# Binding the helical face of a glutaredoxin domain-containing protein

The surface covered by the binder has two characters. A long helix near the target's N-terminus offers mostly hydrophobic side chains, while a neighbouring helix mixes arginines with leucine and phenylalanine. The target is a glutaredoxin domain-containing protein from Streptosporangiaceae, and the binder is a 90-residue miniprotein that meets it with two helices.

Target sequence: MSAISSVLSTTAISFLAAYTLWLVLTNLPRRGYASSFKDADHGGVVLYWRPGCRFCMRLRLRLRFTRLSYHEINIWKDQEAARFVRSVADGNETVPTVTVAGRAMVNPSLQQLIDAVKVSAPQLLPAEDGRKKPSQP

Starting binder: SLLEELIRILERMIRDLEEDLAFYEEEFRIYMRFYREARRRREERGDEEAEEEEEEDRRHIRMFRLMIAILRFMIRQLRRMIRQLRALMQ

This is the structural model for those sequences.
Amino acid sequence: MSAISSVLSTTAISFLAAYTLWLVLTNLPRRGYASSFKDADHGGVVLYWRPGCRFCMRLRLRLRFTRLSYHEINIWKDQEAARFVRSVADGNETVPTVTVAGRAMVNPSLQQLIDAVKVSAPQLLPAEDGRKKPSQP
Amino acid sequence: SLLEELIRILERMIRDLEEDLAFYEEEFRIYMRFYREARRRREERGDEEAEEEEEEDRRHIRMFRLMIAILRFMIRQLRRMIRQLRALMQ
């Protein structure tokens, strides 16, 4: 009994340590990109996200490996941002929500986001040699 | 029972992590395809900017591998916990 309890405890502790590391890697604001609604450059790309949103984490991953310049706003820490998201998502705090030059997209794909940037904010696209992550088919 | 309910919770967690793992593995495959082409072109250039770009890509590859390894480890530990809990039920 005590040996089984000890092995189970060790396994649980190791899982919790790994889970904590995972949360740190995936949910912390990205340094240099985090902003507030007041300070963000709304003429470019603004991502509205929250901790624990799996679709947000997937989009943030894809953006992390592009060279696209953008701002991200944690709506749990910014009431004005939360109000904005509700105004474009039918009263819901639906995330991820992205604006490109002020035009909102609710739950966009990376391709939809890149297409909008090409039309409305092409200056944000990486140089021709910046193909680390697909911005093209 | 309580143990059965805990096992069901752990099984849900495994399913969620497996979805994330599949996503990260596919994204890594895509990234590596583009990386190999970019590396080839940078070897032709050979300049200081090419070296900086190569180092940035290697940092990204290390991050991808770490994220995938953490997901795999978490799934493995949850499966072990289920086995250990089932052993207690016998």

Every structure and every effect on binding here is computed by a predictive model, not measured. Each candidate makes a few replacements in the baseline, the best binder so far, and these carry forward only if it becomes the new baseline.

## The long helix and the patch around target Trp22

The first candidate combines p.Tyr24Leu, p.Ile30Lys and p.Gln77Lys. Binder Tyr24 rests on target Trp22 and Leu61, and Ile30 on target Pro134. Binder Gln77 touches target Thr11 and Phe15 and hydrogen-bonds to Ser14. Predicted affinity rises, and this becomes the baseline. The leucine keeps Trp22, Lys30 finds no lasting partner, and Lys77 lies along Thr11, Ser14 and Phe15. Lysine's long hydrocarbon stem may suit that surface, though no replacement is isolated.

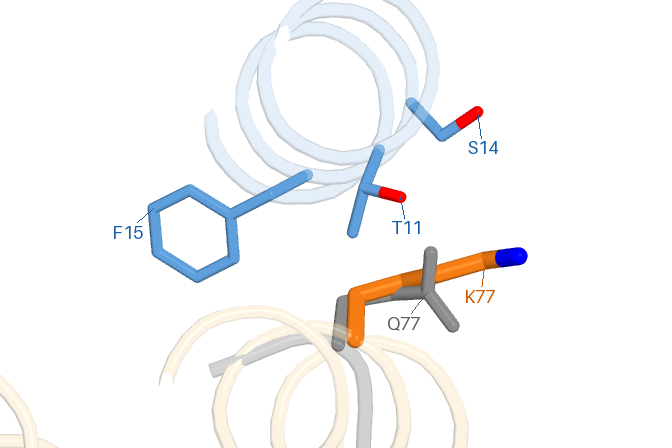
Binder p.Gln77Lys, old side chain gray and new orange, with target Thr11, Ser14 and Phe15 in blue. Dashes in these pictures mark polar contacts in a single prediction; the description keeps to bonds found in a majority of the models.

Next come p.Glu27Lys and p.Leu71Gln, where the glutamate forms a salt bridge with target Arg62 and the leucine sits against target Trp22. This is expected to be a weaker binder. The lysine only grazes target Phe65, and the glutamine target Trp22 and Leu61. Positive charge near arginines or an amide in a hydrophobic patch could be responsible.

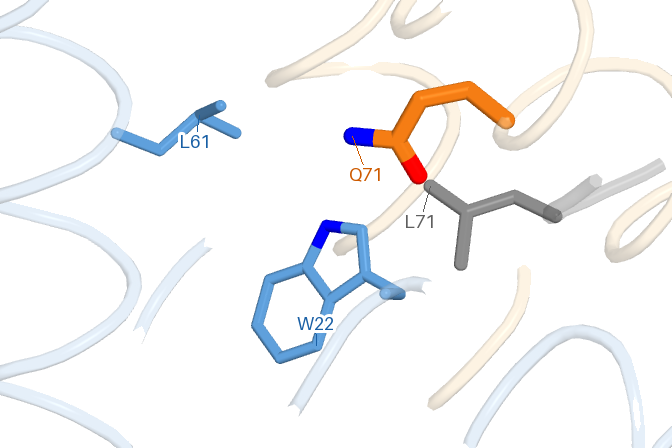
Binder p.Leu71Gln beside target Trp22 and Leu61.

The pair p.Asp20Ser and p.Met63Trp changes an aspartate bridging target Arg54 and Arg58 and a methionine against target Arg64. Predicted affinity falls steeply. The model cannot place this binder with confidence, so lost charge pairing and excess bulk are only guesses at the cause.

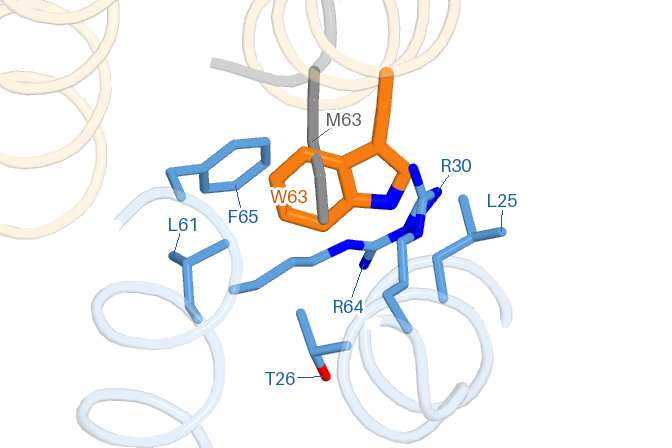
Binder p.Met63Trp with target Leu25, Thr26, Arg30, Leu61, Arg64 and Phe65.

Another candidate carries p.Phe23Tyr and p.Gln84Ser. The phenylalanine nestles among target Arg58, Leu61 and Arg62, while the glutamine touches target Val7 and Leu8 and hydrogen-bonds to Thr11. By the model, it is less likely to bind. The tyrosine retains only Arg58 and the serine only Leu8, suggesting a poorer fit at either site or both.

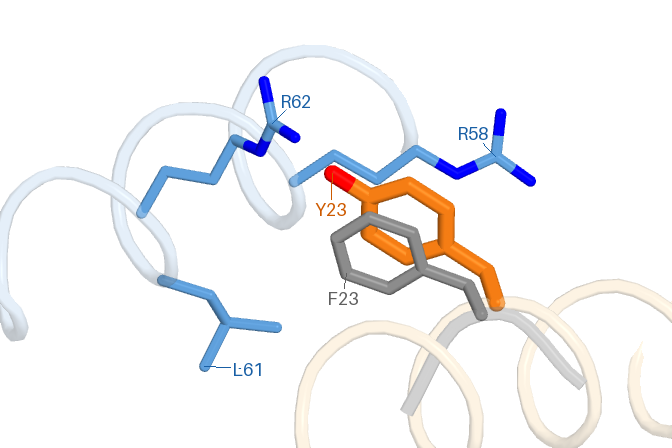
Binder p.Phe23Tyr among target Arg58, Leu61 and Arg62.

With p.Glu27Met and p.Met67Tyr, the changes fall on the glutamate paired with target Arg62 and a methionine touching target Trp22 and Leu61. A stronger binder is expected, and both enter the baseline. Binder Met27 meets target Phe65 and Thr66. Binder Tyr67 spans target Trp22, Leu25, Leu61, Arg64 and Phe65 and hydrogen-bonds to Arg64. Broader packing plausibly outweighs the lost salt bridge.

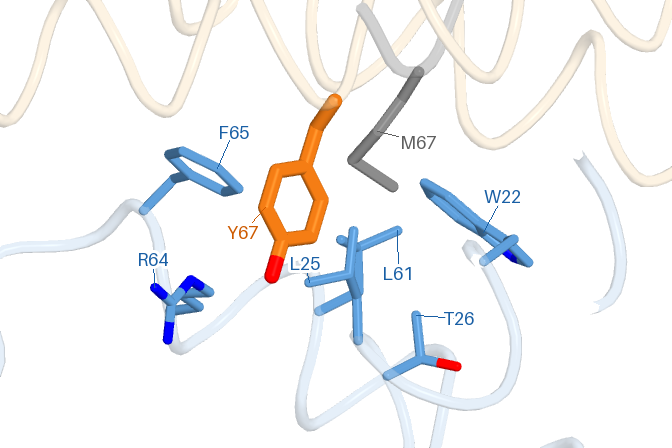
Binder p.Met67Tyr with target Trp22, Leu25, Thr26, Leu61, Arg64 and Phe65.

Now consider p.Asp16Asn and p.Phe73His. The aspartate has a salt bridge to target Arg54 and a backbone hydrogen bond with Arg58, and the phenylalanine covers target Ser14 and Ala18. Predicted affinity is about unchanged, so the baseline stays. The asparagine hardly reaches either arginine, while the histidine hydrogen-bonds to Ser14. Both may be tolerated, or their effects may cancel.

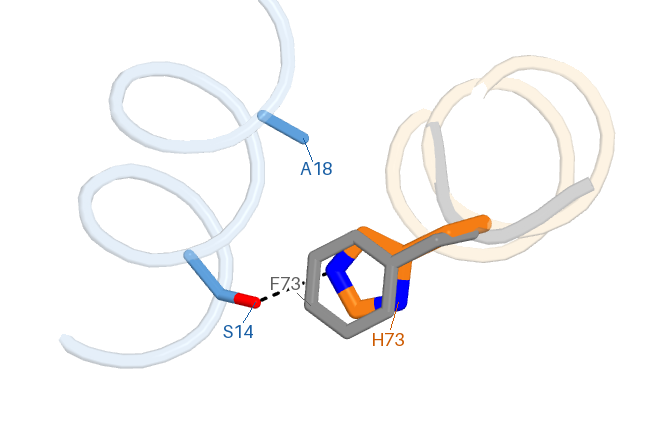
Binder p.Phe73His beside target Ser14 and Ala18.

The replacements p.His60Tyr and p.Tyr67Met alter a histidine against target Phe65 and the tyrosine stretching between target Trp22 and Arg64. This candidate is far less likely to bind, by the model. Binder Tyr60 still touches Phe65, but Met67 holds only Trp22 and Phe65, without the hydrogen bond. Both comparisons of methionine with tyrosine thus point to the ring's value at position 67, although each includes a second change.

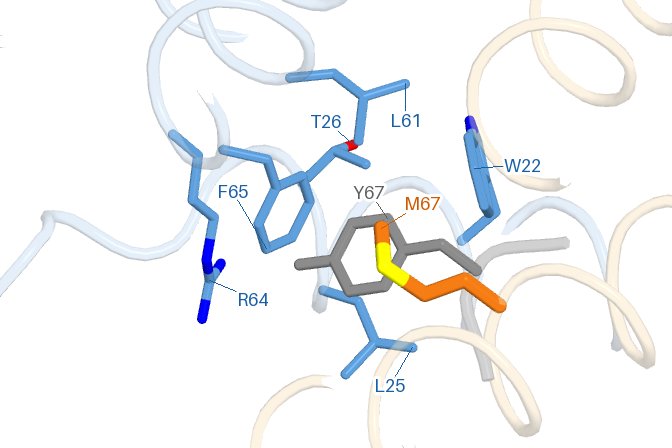
Binder p.Tyr67Met with target Trp22, Leu25, Thr26, Leu61, Arg64 and Phe65.

In p.Glu49Arg, p.Ile70Ser and p.Phe73Ile, the glutamate has no regular partner, the isoleucine touches target Leu21 and Trp22, and the phenylalanine covers target Ser14 and Ala18. Predicted affinity falls sharply. The serine keeps only Trp22, and neither binder Arg49 nor Ile73 holds a contact. Reduced hydrophobic cover of the long helix is a likely cause.

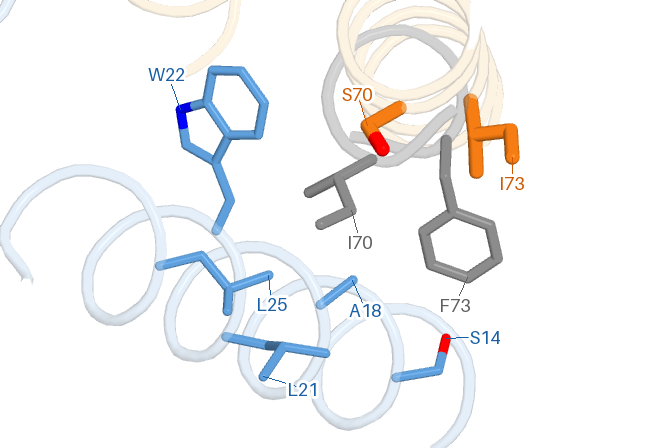
Binder p.Ile70Ser and p.Phe73Ile along target Ser14, Ala18, Leu21, Trp22 and Leu25.

## The arginine-rich helix and nearby loops

A candidate joins p.Phe23Thr, p.Glu49Leu and p.Phe73Val. Binder Phe23 currently touches target Arg62 and Leu110, the glutamate is unengaged, and binder Phe73 covers target Ser14 and Ala18. It is expected to be a much weaker binder. The leucine reaches target Arg131, but the threonine merely brushes Arg62 and the valine Ala18. Small branched side chains probably cannot fill the space the rings leave.

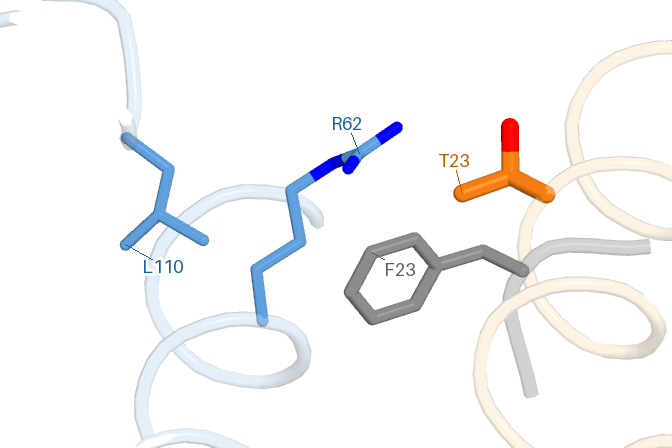
Binder p.Phe23Thr with target Arg62 and Leu110.

Next are p.Asp16Glu and p.Phe34Arg. The aspartate engages target Arg54 and Arg58, and the phenylalanine lies against target Asp129 and Gly130. Predicted affinity rises, making this the baseline. Binder Glu16 rests on Arg54 with a backbone hydrogen bond, and binder Glu19 and Asp20 gain salt bridges to that arginine. Binder Arg34 lies against target Phe65 and Arg67 and hydrogen-bonds to the Phe65 backbone. Together these gains appear to outweigh the like charge of Arg67.

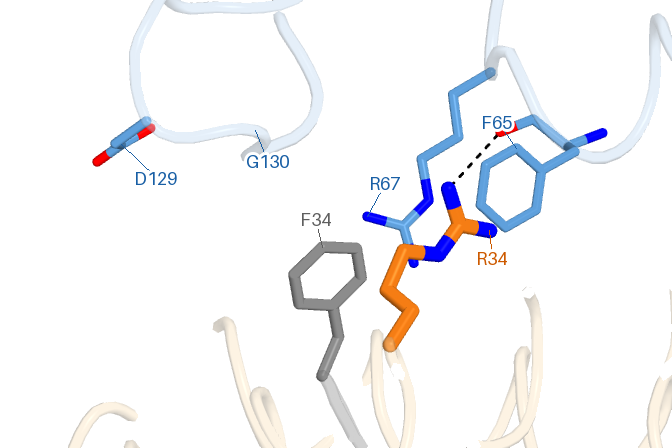
Binder p.Phe34Arg with target Phe65, Arg67, Asp129 and Gly130.

The pair p.His60Glu and p.Leu88Tyr replaces a histidine that now touches and hydrogen-bonds to target Arg64, and a leucine against target Ile4. By the model, binding becomes less likely. The glutamate forms a salt bridge with Arg64, while the tyrosine loses Ile4. Packing also thins at binder Phe23, so the new charge pair may not repay what is lost.

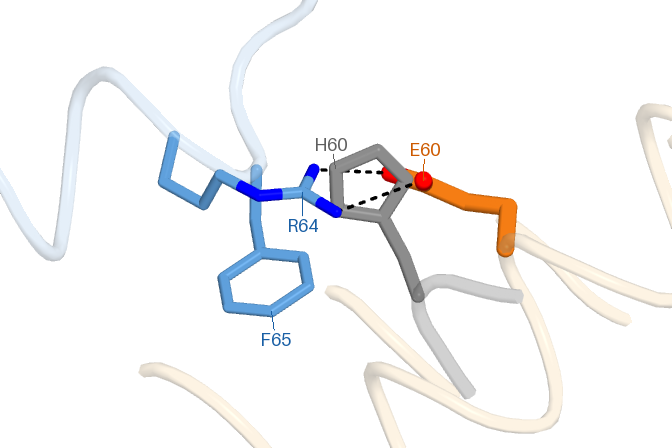
Binder p.His60Glu beside target Arg64 and Phe65.

Consider p.Arg34Leu with p.Lys77His. The arginine engages target Phe65 and Arg67, and the lysine runs along target Thr11, Ser14 and Phe15. Predicted affinity falls. The leucine makes no persistent contact, and the histidine keeps only Thr11. Either site may need the reach of a longer side chain.

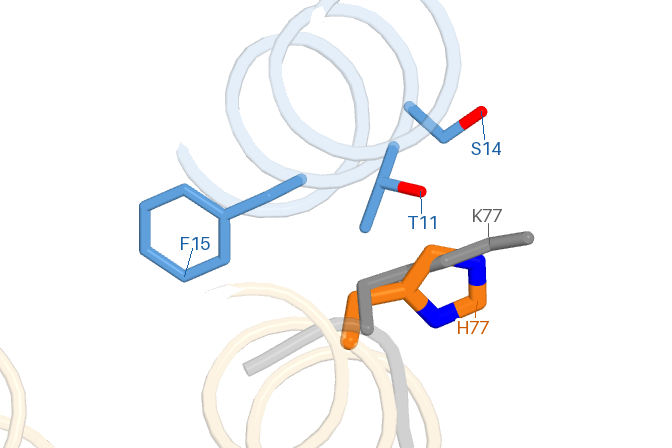
Binder p.Lys77His with target Thr11, Ser14 and Phe15.

With p.Glu19Ala and p.Arg80Met, the changes concern a glutamate bridging target Arg54 and Arg58 and an arginine against target Thr11. The candidate is about as likely to bind, by the model, and is not kept. The alanine scarcely meets Arg58, and the methionine only skims Thr11. The original contacts seem dispensable, a reminder that a modelled salt bridge need not contribute much.

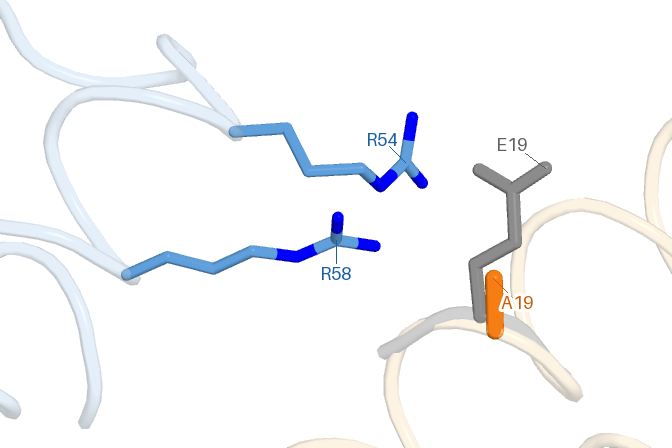
Binder p.Glu19Ala beside target Arg54 and Arg58.

## The centre of the interface

Another candidate combines p.Lys30Ala, p.Met74Glu and p.Arg80Met. The lysine touches target Phe65, the methionine sits among target Phe15, Ala18, Tyr19 and Trp22, and the arginine meets target Thr11. A far weaker binder is expected. The binder shifts, with Glu74 hydrogen-bonding to target Ser14 and the Phe15 backbone. The alanine keeps Phe65, while binder Met80 loses contact. Since p.Arg80Met appears tolerated in the previous candidate, charge in a hydrophobic site is the leading suspect.

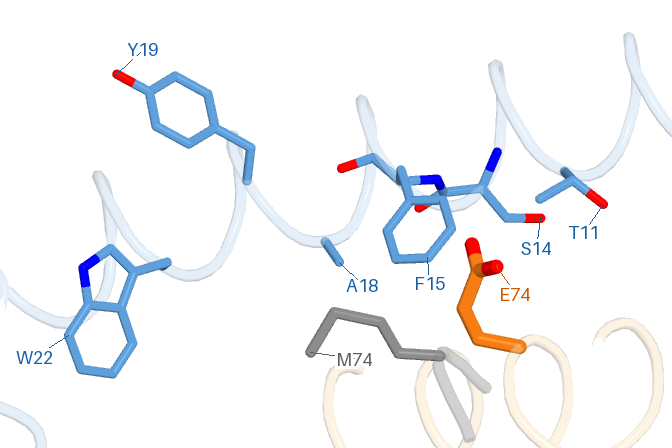
Binder p.Met74Glu with target Thr11, Ser14, Phe15, Ala18, Tyr19 and Trp22.

In p.Phe23Trp and p.Arg80Asn, the old residues are the ring among target Arg58, Leu61 and Arg62 and the arginine on target Thr11. Predicted affinity falls a long way. The tryptophan meets target Arg62 and Phe65 instead, and the asparagine hardly reaches Thr11. The larger ring may not fit where phenylalanine does.

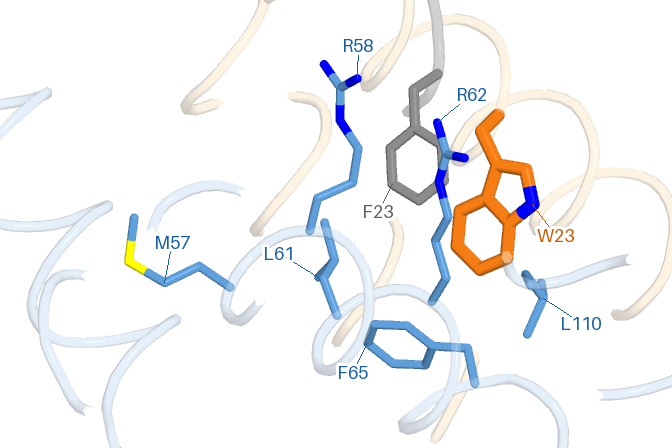
Binder p.Phe23Trp with target Met57, Arg58, Leu61, Arg62, Phe65 and Leu110.

The replacements p.Asp20Glu and p.Glu56Gln alter two acids, the first paired with target Arg54 and Arg58, the second with target Arg67 and Lys132. By the model, this candidate is much less likely to bind. Binder Glu20 bridges only Arg58, and Gln56 just grazes Arg67. Even conservative replacements can matter, here perhaps through altered reach, lost charge or both.

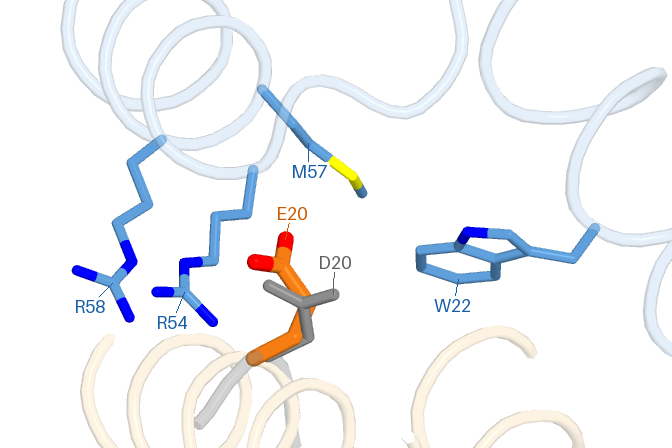
Binder p.Asp20Glu with target Trp22, Arg54, Met57 and Arg58.

Next come p.Tyr67Phe and p.Met74Val. The tyrosine now lies on target Trp22, Leu25 and Thr26 and hydrogen-bonds to the Leu25 backbone. The methionine touches target Phe15, Ala18, Tyr19 and Trp22. There is a large fall in predicted affinity. Phenylalanine preserves the packing but lacks the hydrogen-bonding hydroxyl, and the shorter valine misses Trp22. Either loss could account for the result.

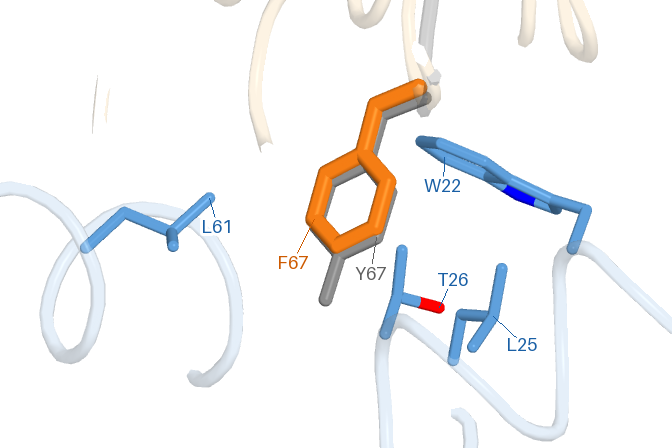
Binder p.Tyr67Phe with target Trp22, Leu25, Thr26 and Leu61.

## Around target Phe15 and the charged rim

The pair p.Leu17Val and p.Leu78Asp changes two leucines, the first brushing target Phe15 and the second resting against it. Predicted affinity holds roughly level, and the baseline stays. The valine loses contact, while the aspartate still meets Phe15. The contacts do not explain why a charge is tolerated here.

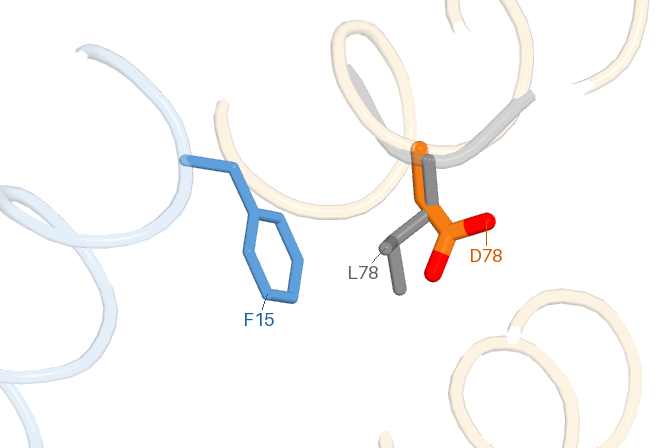
Binder p.Leu78Asp beside target Phe15.

A further candidate carries p.Glu56Val, p.His60Met and p.Lys77Tyr. The glutamate pairs with target Arg67 and Lys132, the histidine hydrogen-bonds to target Arg64, and the lysine lines target Thr11, Ser14 and Phe15. It is expected to be a much weaker binder. In a shifted pose, the valine has no stable partner, the methionine meets target Phe65, and the tyrosine covers target Thr11, Ala12 and Phe15. Lost polar anchors may let the binder slide, though the new ring could also displace it.

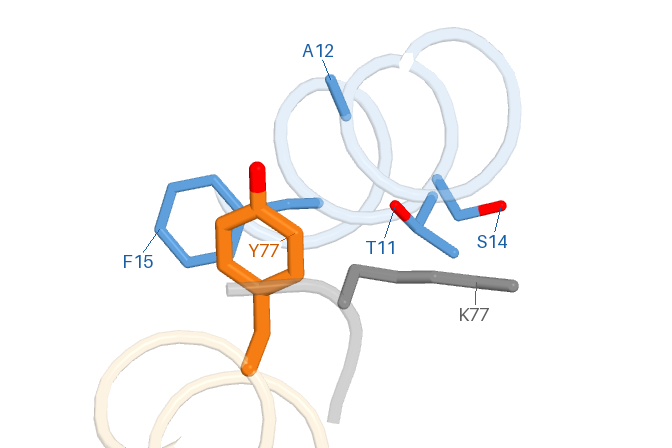
Binder p.Lys77Tyr with target Thr11, Ala12, Ser14 and Phe15.

## The whole interface

The best design is the baseline formed by p.Asp16Glu and p.Phe34Arg, which also carries p.Tyr24Leu, p.Glu27Met, p.Ile30Lys, p.Met67Tyr and p.Gln77Lys. Its interface is modelled confidently, and it is expected to be a far stronger binder than the starting design.

Final binder: SLLEELIRILERMIRELEEDLAFLEEMFRKYMRRYREARRRREERGDEEAEEEEEEDRRHIRMFRLYIAILRFMIRKLRRMIRQLRALMQ

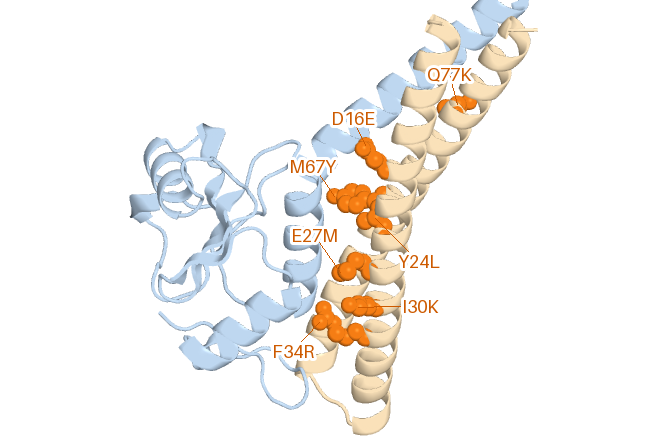
The final complex, with the target pale blue, the binder pale orange and side chains that differ from the start as orange spheres.

Because the replacements come in groups, preferences at single positions remain inferences. Along the target's long helix, the predictions favor broad nonpolar cover from binder Ile70 and Met74, a ring at 73 and the long stem of Lys77. At binder position 67 they favor tyrosine, which supplies both packing and a hydrogen bond.

Against the arginine-rich helix and loops, they favor well-placed acids, especially binder Asp20 facing target Arg54 and Arg58, and binder Glu56 facing target Arg67 and Lys132. Binder Phe23 fits among the arginine stems, His60 hydrogen-bonds to target Arg64, and binder Met27 and Arg34 reach target Phe65. Binder positions 17, 19, 78 and 80 look more forgiving.

The predictions argue against a charge at binder position 74, shorter side chains at 70 or 74, small branched ones at 73, and the tested substitutes for Asp20, Phe23, Glu56, His60 and Tyr67, even close chemical relatives.